Side-chain substitutions in a nanobody modelled against a fish CARD domain

A phenylalanine, set in a helix among valine and isoleucine side chains, marked the nonpolar part of the site examined here, which was bordered by arginine and lysine. The target was a CARD domain-containing protein from Percomorphaceae, and the binder was a 119-residue nanobody. No binding measurements entered this account, and every structure and effect was predicted.

Target sequence: MLFSVRSQFVDAVSDPVLNKMLDQLLQQDIINDEEKDSVATKTKADKARTLIDMVRKKGARASSDVIKLIRKLDVHLSEKLHLS

Starting binder sequence: QVQLVESGGGLVQPGGSLRLSCAASGFDLEYADNYWVRQAPGKGPEWLSHMEALSSNTKYTDSVKGRFTISRDNAKNTLYLQMNSLKPDDTAVYYCVAGFELFEGLAYWGQGTQVTVSS

Here is the predicted structure of the unmutated complex.
């Protein structure tokens, strides 16, 4: 049985990449300071899950923008998730 | 604002052809998984075809394989379904669907376009 794309993201993403993603999402006004701060103390896995859930709730533009960020920030991760 | 708008449906004779279009706005279809789904009266939805995000890989259900072709024009942000050799059993409302595998549960549906195949 293969893992879901969500599970693969959570397992494979690095904490530095997650922090860069959060910074970019804040800069683009996709998330606010309170949302970013809400994940600041979480473990890597919980941070990744929370990021995915926040973006999903914000809709298709935010979701597309996160995919673009993954492709820009971590080409290995994007290939692993079949996003390249 | 996200919108998917289907067009190109209508009444056609058995053996005929139709080309459905789905124009997307508010996001780029290329970054989503794109689907065509149909629903005949009194039946559940049937997922006919899939074009994977960021690729040209396609899959089809057996009932339409060889007759229907999904394609996407990224420059026009439009998804197509070419339907050939139409049968009365193809009569249904056809929906364009965009989903994101990374964001489970996120999917957008158009309002649908009616296709009627009858002599």
């Amino acid at each position: 049985m293969l893992f879901s794309v969500r599970s693969q993201f959570v397992d494979a993403v690095s904490d530095p990449v997650l922090n860069k993603m959060l910074d970019q999402l804040l800069q683009q006004d996709i998330i606010n300071d309170e949302e970013k701060d809400s994940v600041a103390t979480k473990t890597k896995a919980d941070k990744a899950r929370t990021l995915i859930d926040m973006v999903r709730k914000k809709g298709a533009r935010a979701s597309s923008d996160v995919i673009k960020l993954i492709r820009k920030l971590d080409v290995h991760l994007s290939e692993k998730l079949h996003l390249s | 604002q996200v919108q998917l708008v289907e067009s190109g449906g209508g009444l056609v004779q058995p053996g005929g052809s139709l080309r459905l279009s789905c124009a997307a706005s508010g996001f780029d279809l290329e970054y989503a998984d794109n689907y065509w789904v149909r629903q005949a009266p009194g039946k559940g939805p049937e997922w006919l075809s899939h074009m994977e995000a960021l690729s040209s890989n396609t899959k089809y259900t057996d009932s339409v394989k060889g007759r229907f072709t999904i394609s996407r024009d990224n420059a026009k942000n439009t998804l197509y379904l070419q339907m050939n050799s139409l049968k009365p059993d193809d009569t249904a409302v056809y929906y364009c669907v965009a989903g994101f595998e990374l964001f489970e549960g996120l999917a957008y549906w158009g309002q649908g376009t009616q296709v009627t195949v009858s002599s």

Numbering was sequential along each chain and followed no antibody scheme. In the starting model, the binder's CDR3 loop placed Leu102 against target Phe9, and Phe100 and Phe103 against target Ser63 and Ile67. Binder Tyr31 in CDR1 also met Ile67, while binder Leu54 in CDR2 reached target Arg71. Each step altered the best binder so far, termed the reference, beginning with the starting design.

Step 1. With Gly105Ile and Leu106Glu in CDR3, binding was expected to decrease relative to the reference. Ile105 gained a contact with target Arg56, but Glu106 lost the leucine's faint touch on target Arg56, Gly59, Ala60 and Ser63. A backbone hydrogen bond from binder Gly26 to target Arg61 also disappeared. The two substitutions' effects could not be separated.

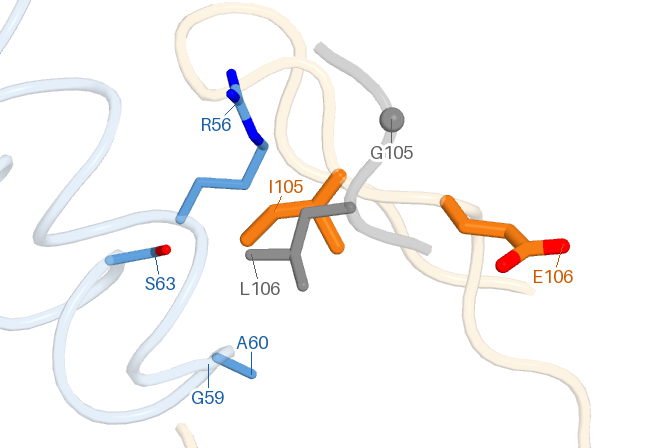
Gly105Ile and Leu106Glu near target Arg56, Gly59, Ala60 and Ser63, with old side chains in gray, new ones in orange and target residues in blue. Throughout, dashed lines are the polar contacts of just the one model drawn; the text goes by what most predictions agree on, which may be fewer bonds.

Step 2. Once Glu101Val and Phe103Ile were in CDR3, predicted affinity was far lower, and the binder could not be placed reliably. Glu101 had touched target Val5, while Phe103 had occupied a pocket formed by target Ile52, Val55, Arg56, Ser63, Val66 and Ile67. A shorter, branched side chain might have filled that pocket poorly, although neither substitution was tested alone.

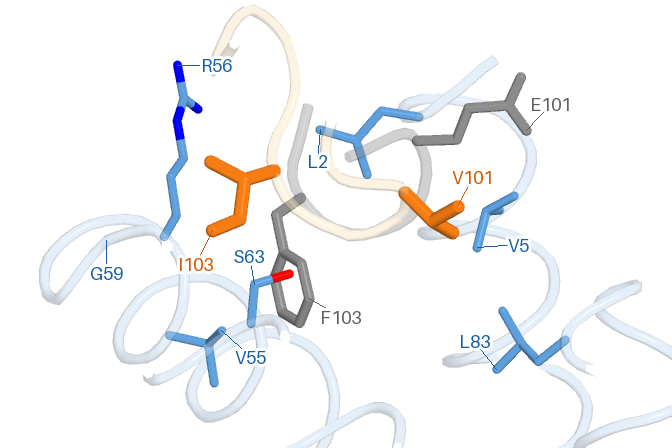
Glu101Val and Phe103Ile with target Val5, Val55, Arg56 and Ser63.

Step 3. In the model, Tyr31Ile appeared to leave the binder worse at binding. Isoleucine kept the tyrosine's contacts with target Ser64, Ile67 and Lys68, and binder Glu104 gained a hydrogen bond to target Ser4. The contacts did not explain the loss, though a flat ring may have covered this helix better.

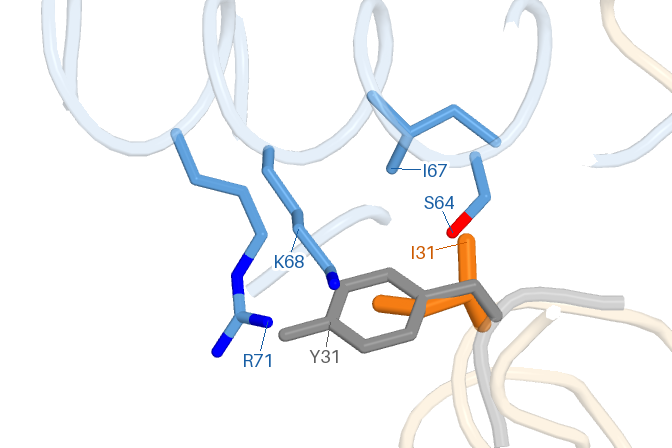
Tyr31Ile beside target Ser64, Ile67, Lys68 and Arg71.

Step 4. With Glu52Ser and Leu54Phe in CDR2, binding was expected to increase, and this variant became the reference. Neither residue at binder position 52 made lasting contact. Phe54 kept the leucine's contacts with target Arg71 and Leu83 and added Ile67, suggesting useful nonpolar coverage, although an indirect contribution from Ser52 remained possible. The Glu104 hydrogen bond to target Ser4 appeared, and that from Gly26 to target Arg61 was lost.

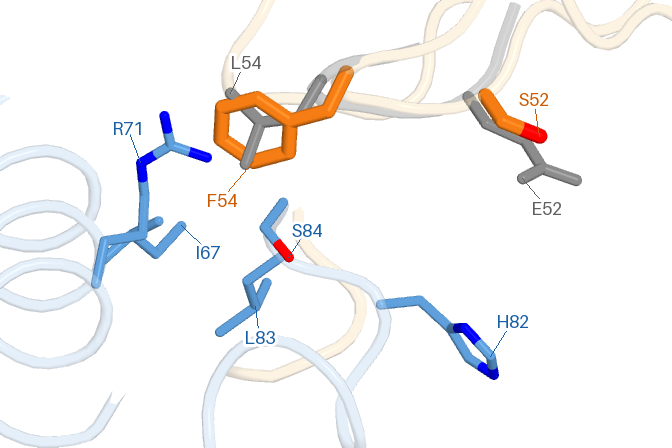
Glu52Ser and Leu54Phe with target Ile67, Arg71, His82 and Leu83.

Step 5. Once Gly26His and Phe27Asn were in CDR1, computed affinity was far lower. His26 turned a marginal contact with target Arg61 into a hydrogen bond between backbones, and Asn27 still met target Ala60, while binder Leu106 left target Gly59. These changes hardly accounted for so large a loss. Removing a ring and a flexible glycine may have strained the loop.

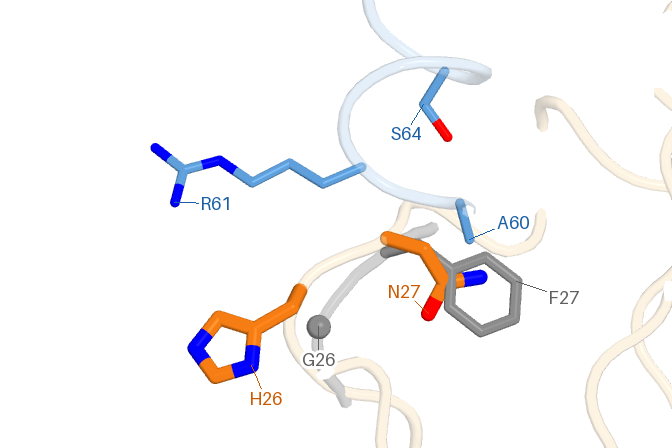
Gly26His and Phe27Asn near target Ala60, Arg61 and Ser64.

Step 6. Phe54Leu with Phe100Leu appeared to leave the modelled binder much worse at binding, with no dependable binding geometry. Phe54 had covered target Ile67, Arg71 and Leu83, and Phe100 had covered target Ala60, Ser63 and Ile67. Since the starting design had accommodated Leu54, the ring lost at position 100 was the likelier cause, though this was not isolated.

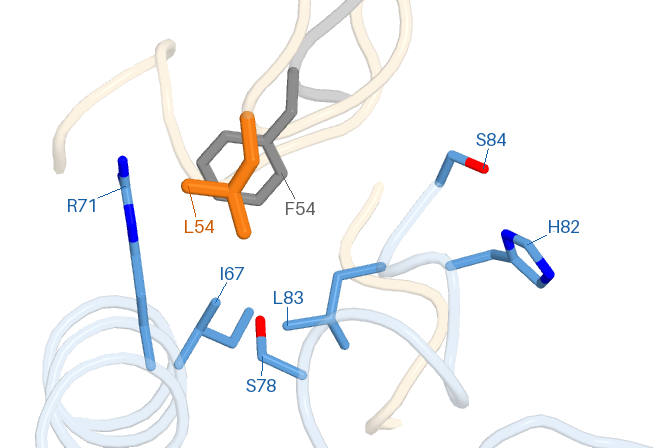
Phe54Leu with target Ile67, Arg71, Ser78 and Leu83.

Step 7. For the Tyr31Glu variant, binding was expected to decrease. Glutamate retained the contacts with target Ser64, Ile67 and Lys68, adding a hydrogen bond to Ser64 and a salt bridge to Lys68. Such exposed polar pairs compete with water and may repay little. Together with Tyr31Ile, this suggested that the aromatic ring mattered more than charge pairing.

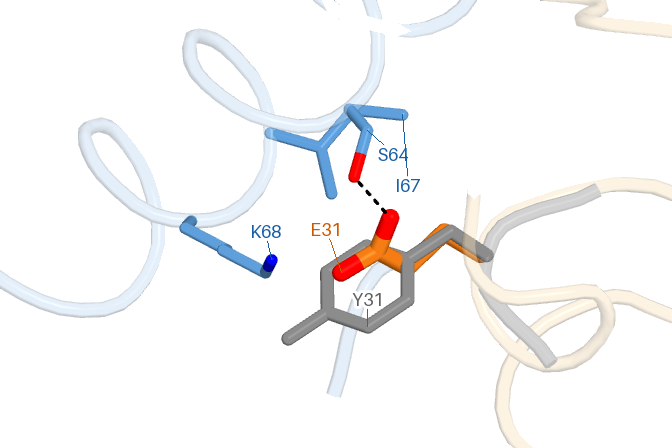
Tyr31Glu beside target Ser64, Ile67 and Lys68.

Step 8. Once Tyr108His was in CDR3, predicted affinity was essentially unchanged, and the reference was kept. Tyrosine had rested against target Ala60 and hydrogen-bonded to its backbone, whereas histidine made no persistent contact. Binder Val2 now reached Ala60. The tyrosine's interactions thus seemed dispensable or readily replaced.

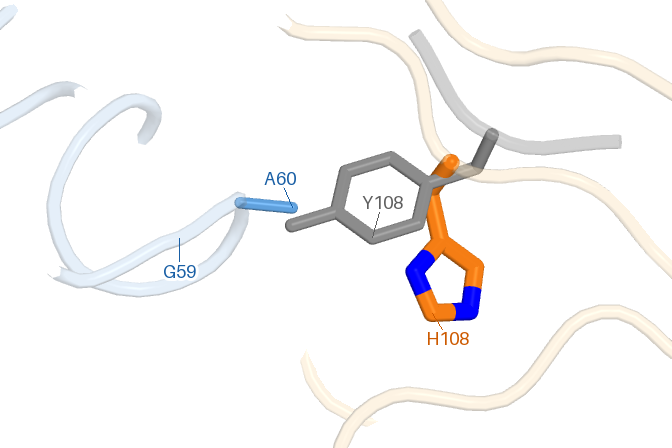
Tyr108His near target Gly59 and Ala60.

Step 9. In the model, Leu102Phe appeared to make the binder much worse at binding. The ring kept the leucine's contacts with target Val5, Phe9 and Ile52 and extended to Ile70 and Leu83. However, binder Glu101 lost target Val5, and binder Glu104 lost its hydrogen bond to target Ser4. The extra bulk may have displaced neighboring parts of CDR3.

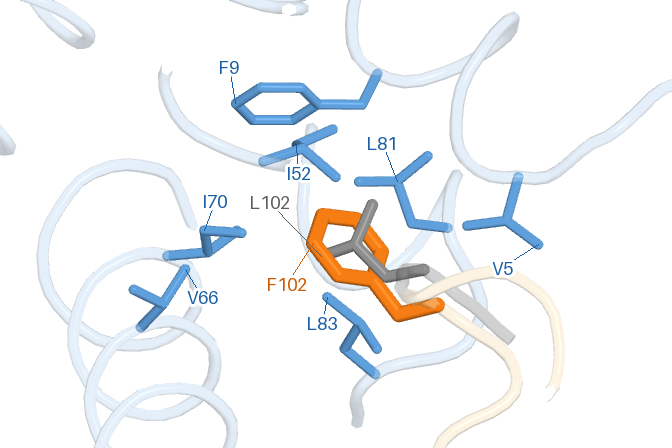
Leu102Phe among target Val5, Phe9, Ile52, Ile70 and Leu83.

Step 10. With Glu101Leu, binding was expected to decrease. Both side chains touched target Val5, so the more hydrophobic residue gained no new partner, and binder Leu106 lost target Gly59. The contacts offered no clear explanation, but a partly exposed position could have suited glutamate better.

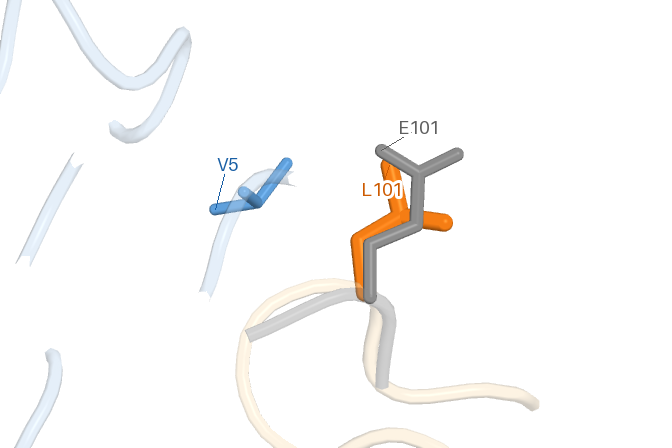
Glu101Leu beside target Val5.

Step 11. Once Phe100Tyr and Phe103Asn were in the sequence, predicted affinity was far lower, and the complex had no trustworthy arrangement. Both phenylalanines had lain against target Ser63 and Ile67, with Phe103 also reaching Ile52, Val55 and Val66. Polar groups were plausibly costly on this largely nonpolar surface, although their separate effects were unknown.

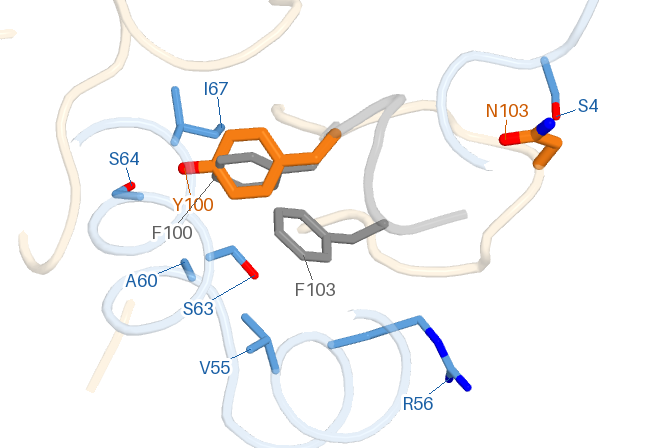
Phe100Tyr and Phe103Asn, laid onto the earlier design's pose, with target Val55, Arg56, Ala60, Ser63 and Ile67.

Step 12. Tyr108Gly appeared to leave the modelled binder better at binding, and it joined Ser52 and Phe54 in the reference. Glycine gave up the tyrosine's contact and hydrogen bond with target Ala60. Binder Val2 reached Ala60 and Phe100 gained target Ser64, while Glu104 and Leu106 lost target Ser4 and Gly59, respectively. Histidine had also admitted Val2 without benefit, so glycine's small size or flexibility may have let CDR3 settle better.

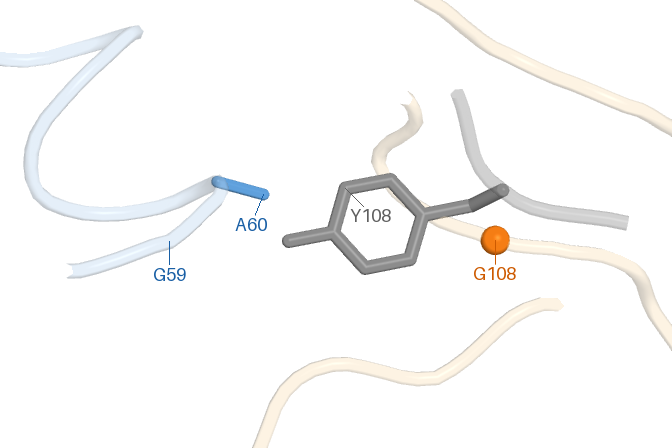
Tyr108Gly near target Gly59 and Ala60.

Step 13. With Phe54Gly and Leu102Phe, binding was expected to decrease. Gly54 only grazed target Arg71, Leu83 and Ser84 and lost Ile67. Phe102 added target Ile67 and Ile70 to the leucine's contacts, but binder Phe100 lost Ile67, again suggesting crowding. Binder Asp28 also switched its salt bridge from target Lys68 to Arg61, approaching the like-charged Asp65. Either substitution could have contributed.

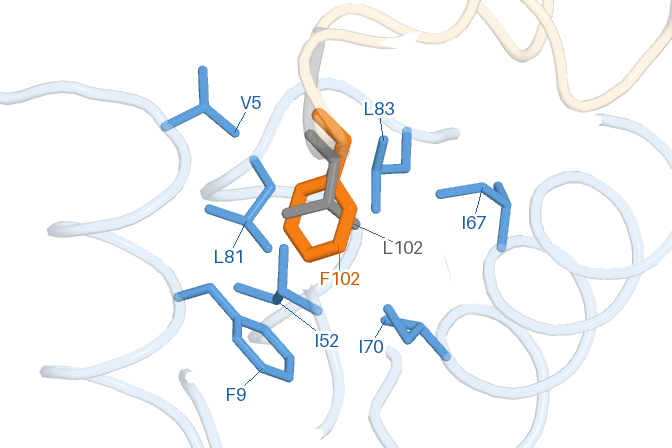
Leu102Phe among target Val5, Phe9, Ile52, Ile67 and Ile70.

Step 14. Once Phe100Leu and Phe103Tyr were in the sequence, computed affinity was far lower, and the binder's placement became uncertain. Phe100 had spanned target Ala60, Ser63, Ser64 and Ile67, and Phe103 had filled its pocket while hydrogen-bonding through the backbone to target Arg56. A lost ring, an added hydroxyl or both could have unsettled this core.

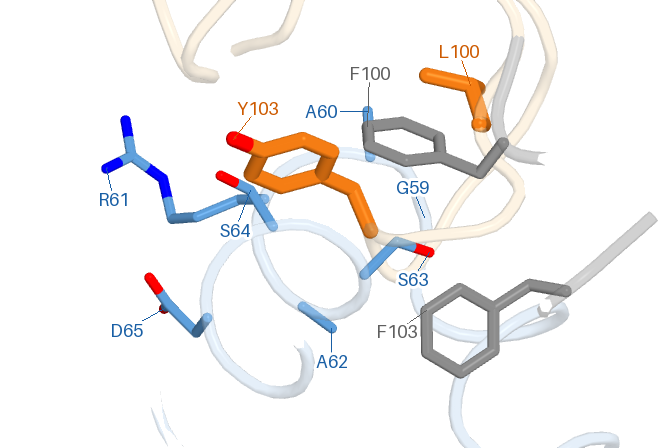
Phe100Leu and Phe103Tyr, laid onto the earlier design's pose, along the target from Gly59 to Asp65.

Step 15. In the model, Ser56Asp appeared to leave the binder no better or worse at binding, and it was not retained. Neither side chain at this CDR2 position engaged the target consistently, so the added charge presumably faced solvent.

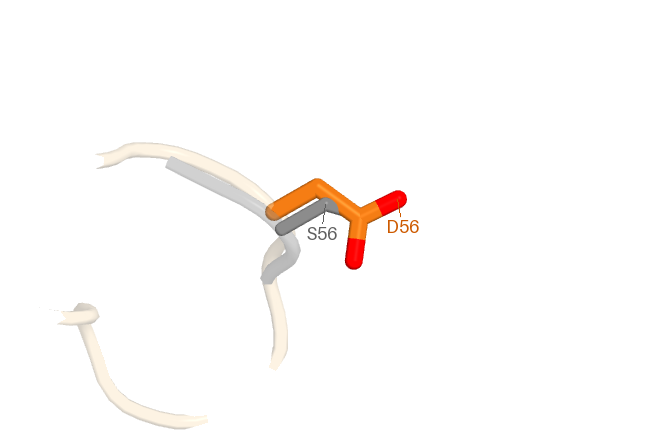
Ser56Asp, with no target residue close enough to be drawn.

Step 16. For Phe103Tyr alone, binding was expected to decrease sharply, and no reliable complex emerged. A single added hydroxyl thus sufficed to give an outcome like that of step 14, leaving the role of Phe100Leu unresolved. The pocket lined by target Ile52, Val55, Val66 and Ile67 probably offered that group neither room nor a hydrogen-bonding partner.

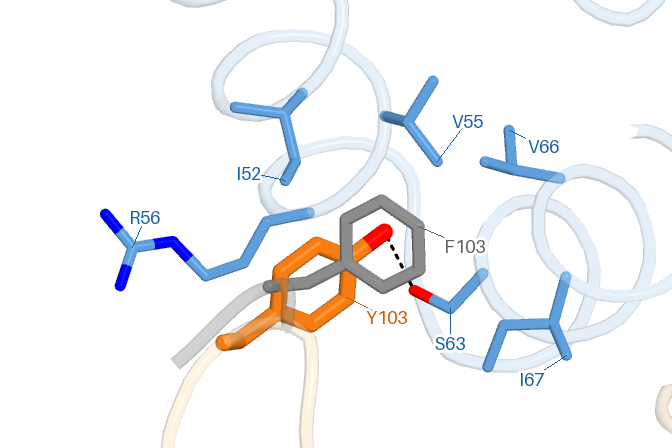
Phe103Tyr with target Ile52, Val55, Arg56, Ser63, Val66 and Ile67.

Step 17. Once Phe27Tyr was in CDR1, predicted affinity was lower. Both rings met target Ala60, and no other contact changed. The cause was not evident, although the hydroxyl may have fitted poorly within the loop.

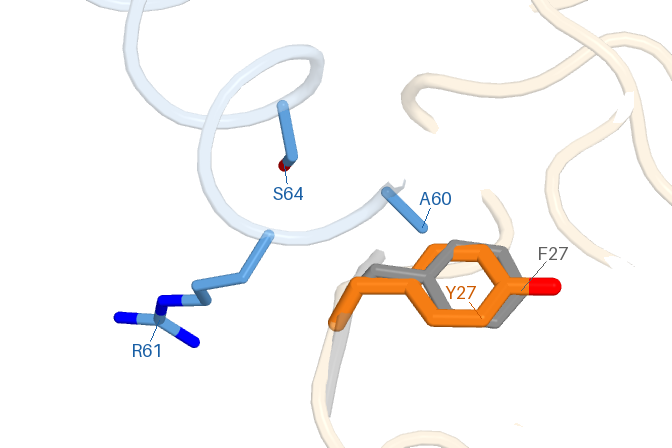
Phe27Tyr near target Ala60, Arg61 and Ser64.

Step 18. Ala53Phe with Phe103Leu appeared to leave modelled binding about level, and the reference stood. Leu103 kept target Ile52, Ser63 and the backbone hydrogen bond to Arg56, but lost Val55, Val66 and Ile67. Unlike alanine, Phe53 reached target Ile67 and Arg71, while binder Phe54 shifted from Arg71 toward target Val5 and Leu81. Gains in CDR2 may have offset a less completely filled pocket.

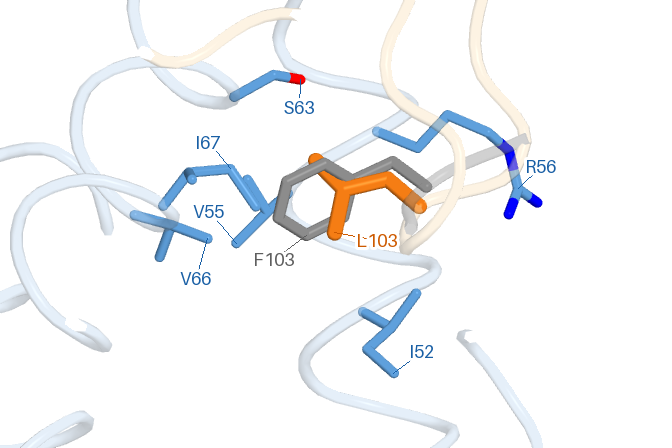
Phe103Leu with target Ile52, Val55, Arg56, Ser63, Val66 and Ile67.

Step 19. With Gly105Glu, binding was expected to increase, and the variant became the reference. Glycine had only brushed target Arg56, whereas glutamate hydrogen-bonded to target Ser63 and the backbone of Ala60. Binder Leu102 gained target Ile67, although Val2, Asp28 and Phe54 lost target Ala60, Lys68 and Leu83, respectively. The new hydrogen bonds probably secured CDR3 at the pocket's rim, which the isoleucine of step 1 could not have done with its nonpolar side chain.

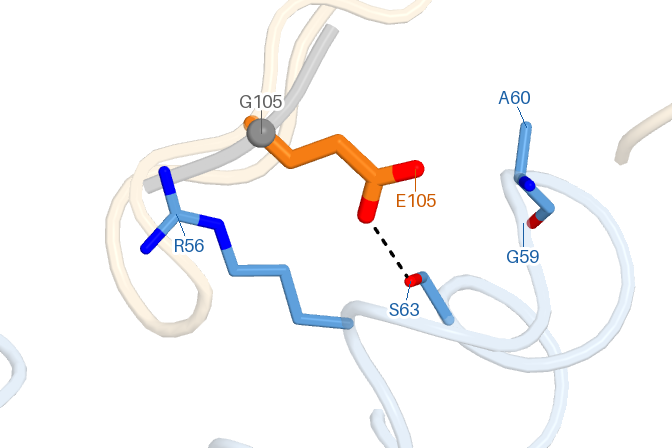
Gly105Glu with target Arg56, Gly59, Ala60 and Ser63.

The best design overall carried Glu52Ser, Leu54Phe, Gly105Glu and Tyr108Gly. It was predicted to bind far better than the starting design, and its interface was modelled with confidence.

Final binder sequence: QVQLVESGGGLVQPGGSLRLSCAASGFDLEYADNYWVRQAPGKGPEWLSHMSAFSSNTKYTDSVKGRFTISRDNAKNTLYLQMNSLKPDDTAVYYCVAGFELFEELAGWGQGTQVTVSS

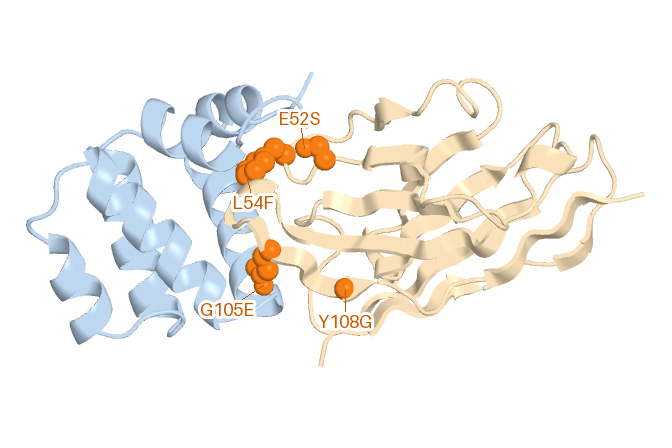
The final complex, with the target in pale blue, the binder in pale orange and side chains differing from the start as orange spheres.

For this target, the predictions favored a closely fitted nonpolar core in CDR3. Binder Phe103 suited the pocket around target Ile52, Val55, Val66 and Ile67, and leucine held level there in the one variant that also carried Phe53. Leu102 suited target Val5 and Phe9, while Phe100, never replaced alone, covered target Ala60, Ser63 and Ser64.

Around that core, the predictions favored binder Tyr31 over target Ile67 and Lys68, Phe27 beside target Ala60, and Phe54, introduced with Ser52, against target Ile67, Ile70, Arg71 and Leu81. They also favored glutamate at binder position 105 to bond with target Ala60 and Ser63, glutamate over leucine at 101, and glycine at 108. They argued against polar side chains at 103, extra bulk at 102, an added hydroxyl at 27, and trading the ring at 31 for a salt bridge.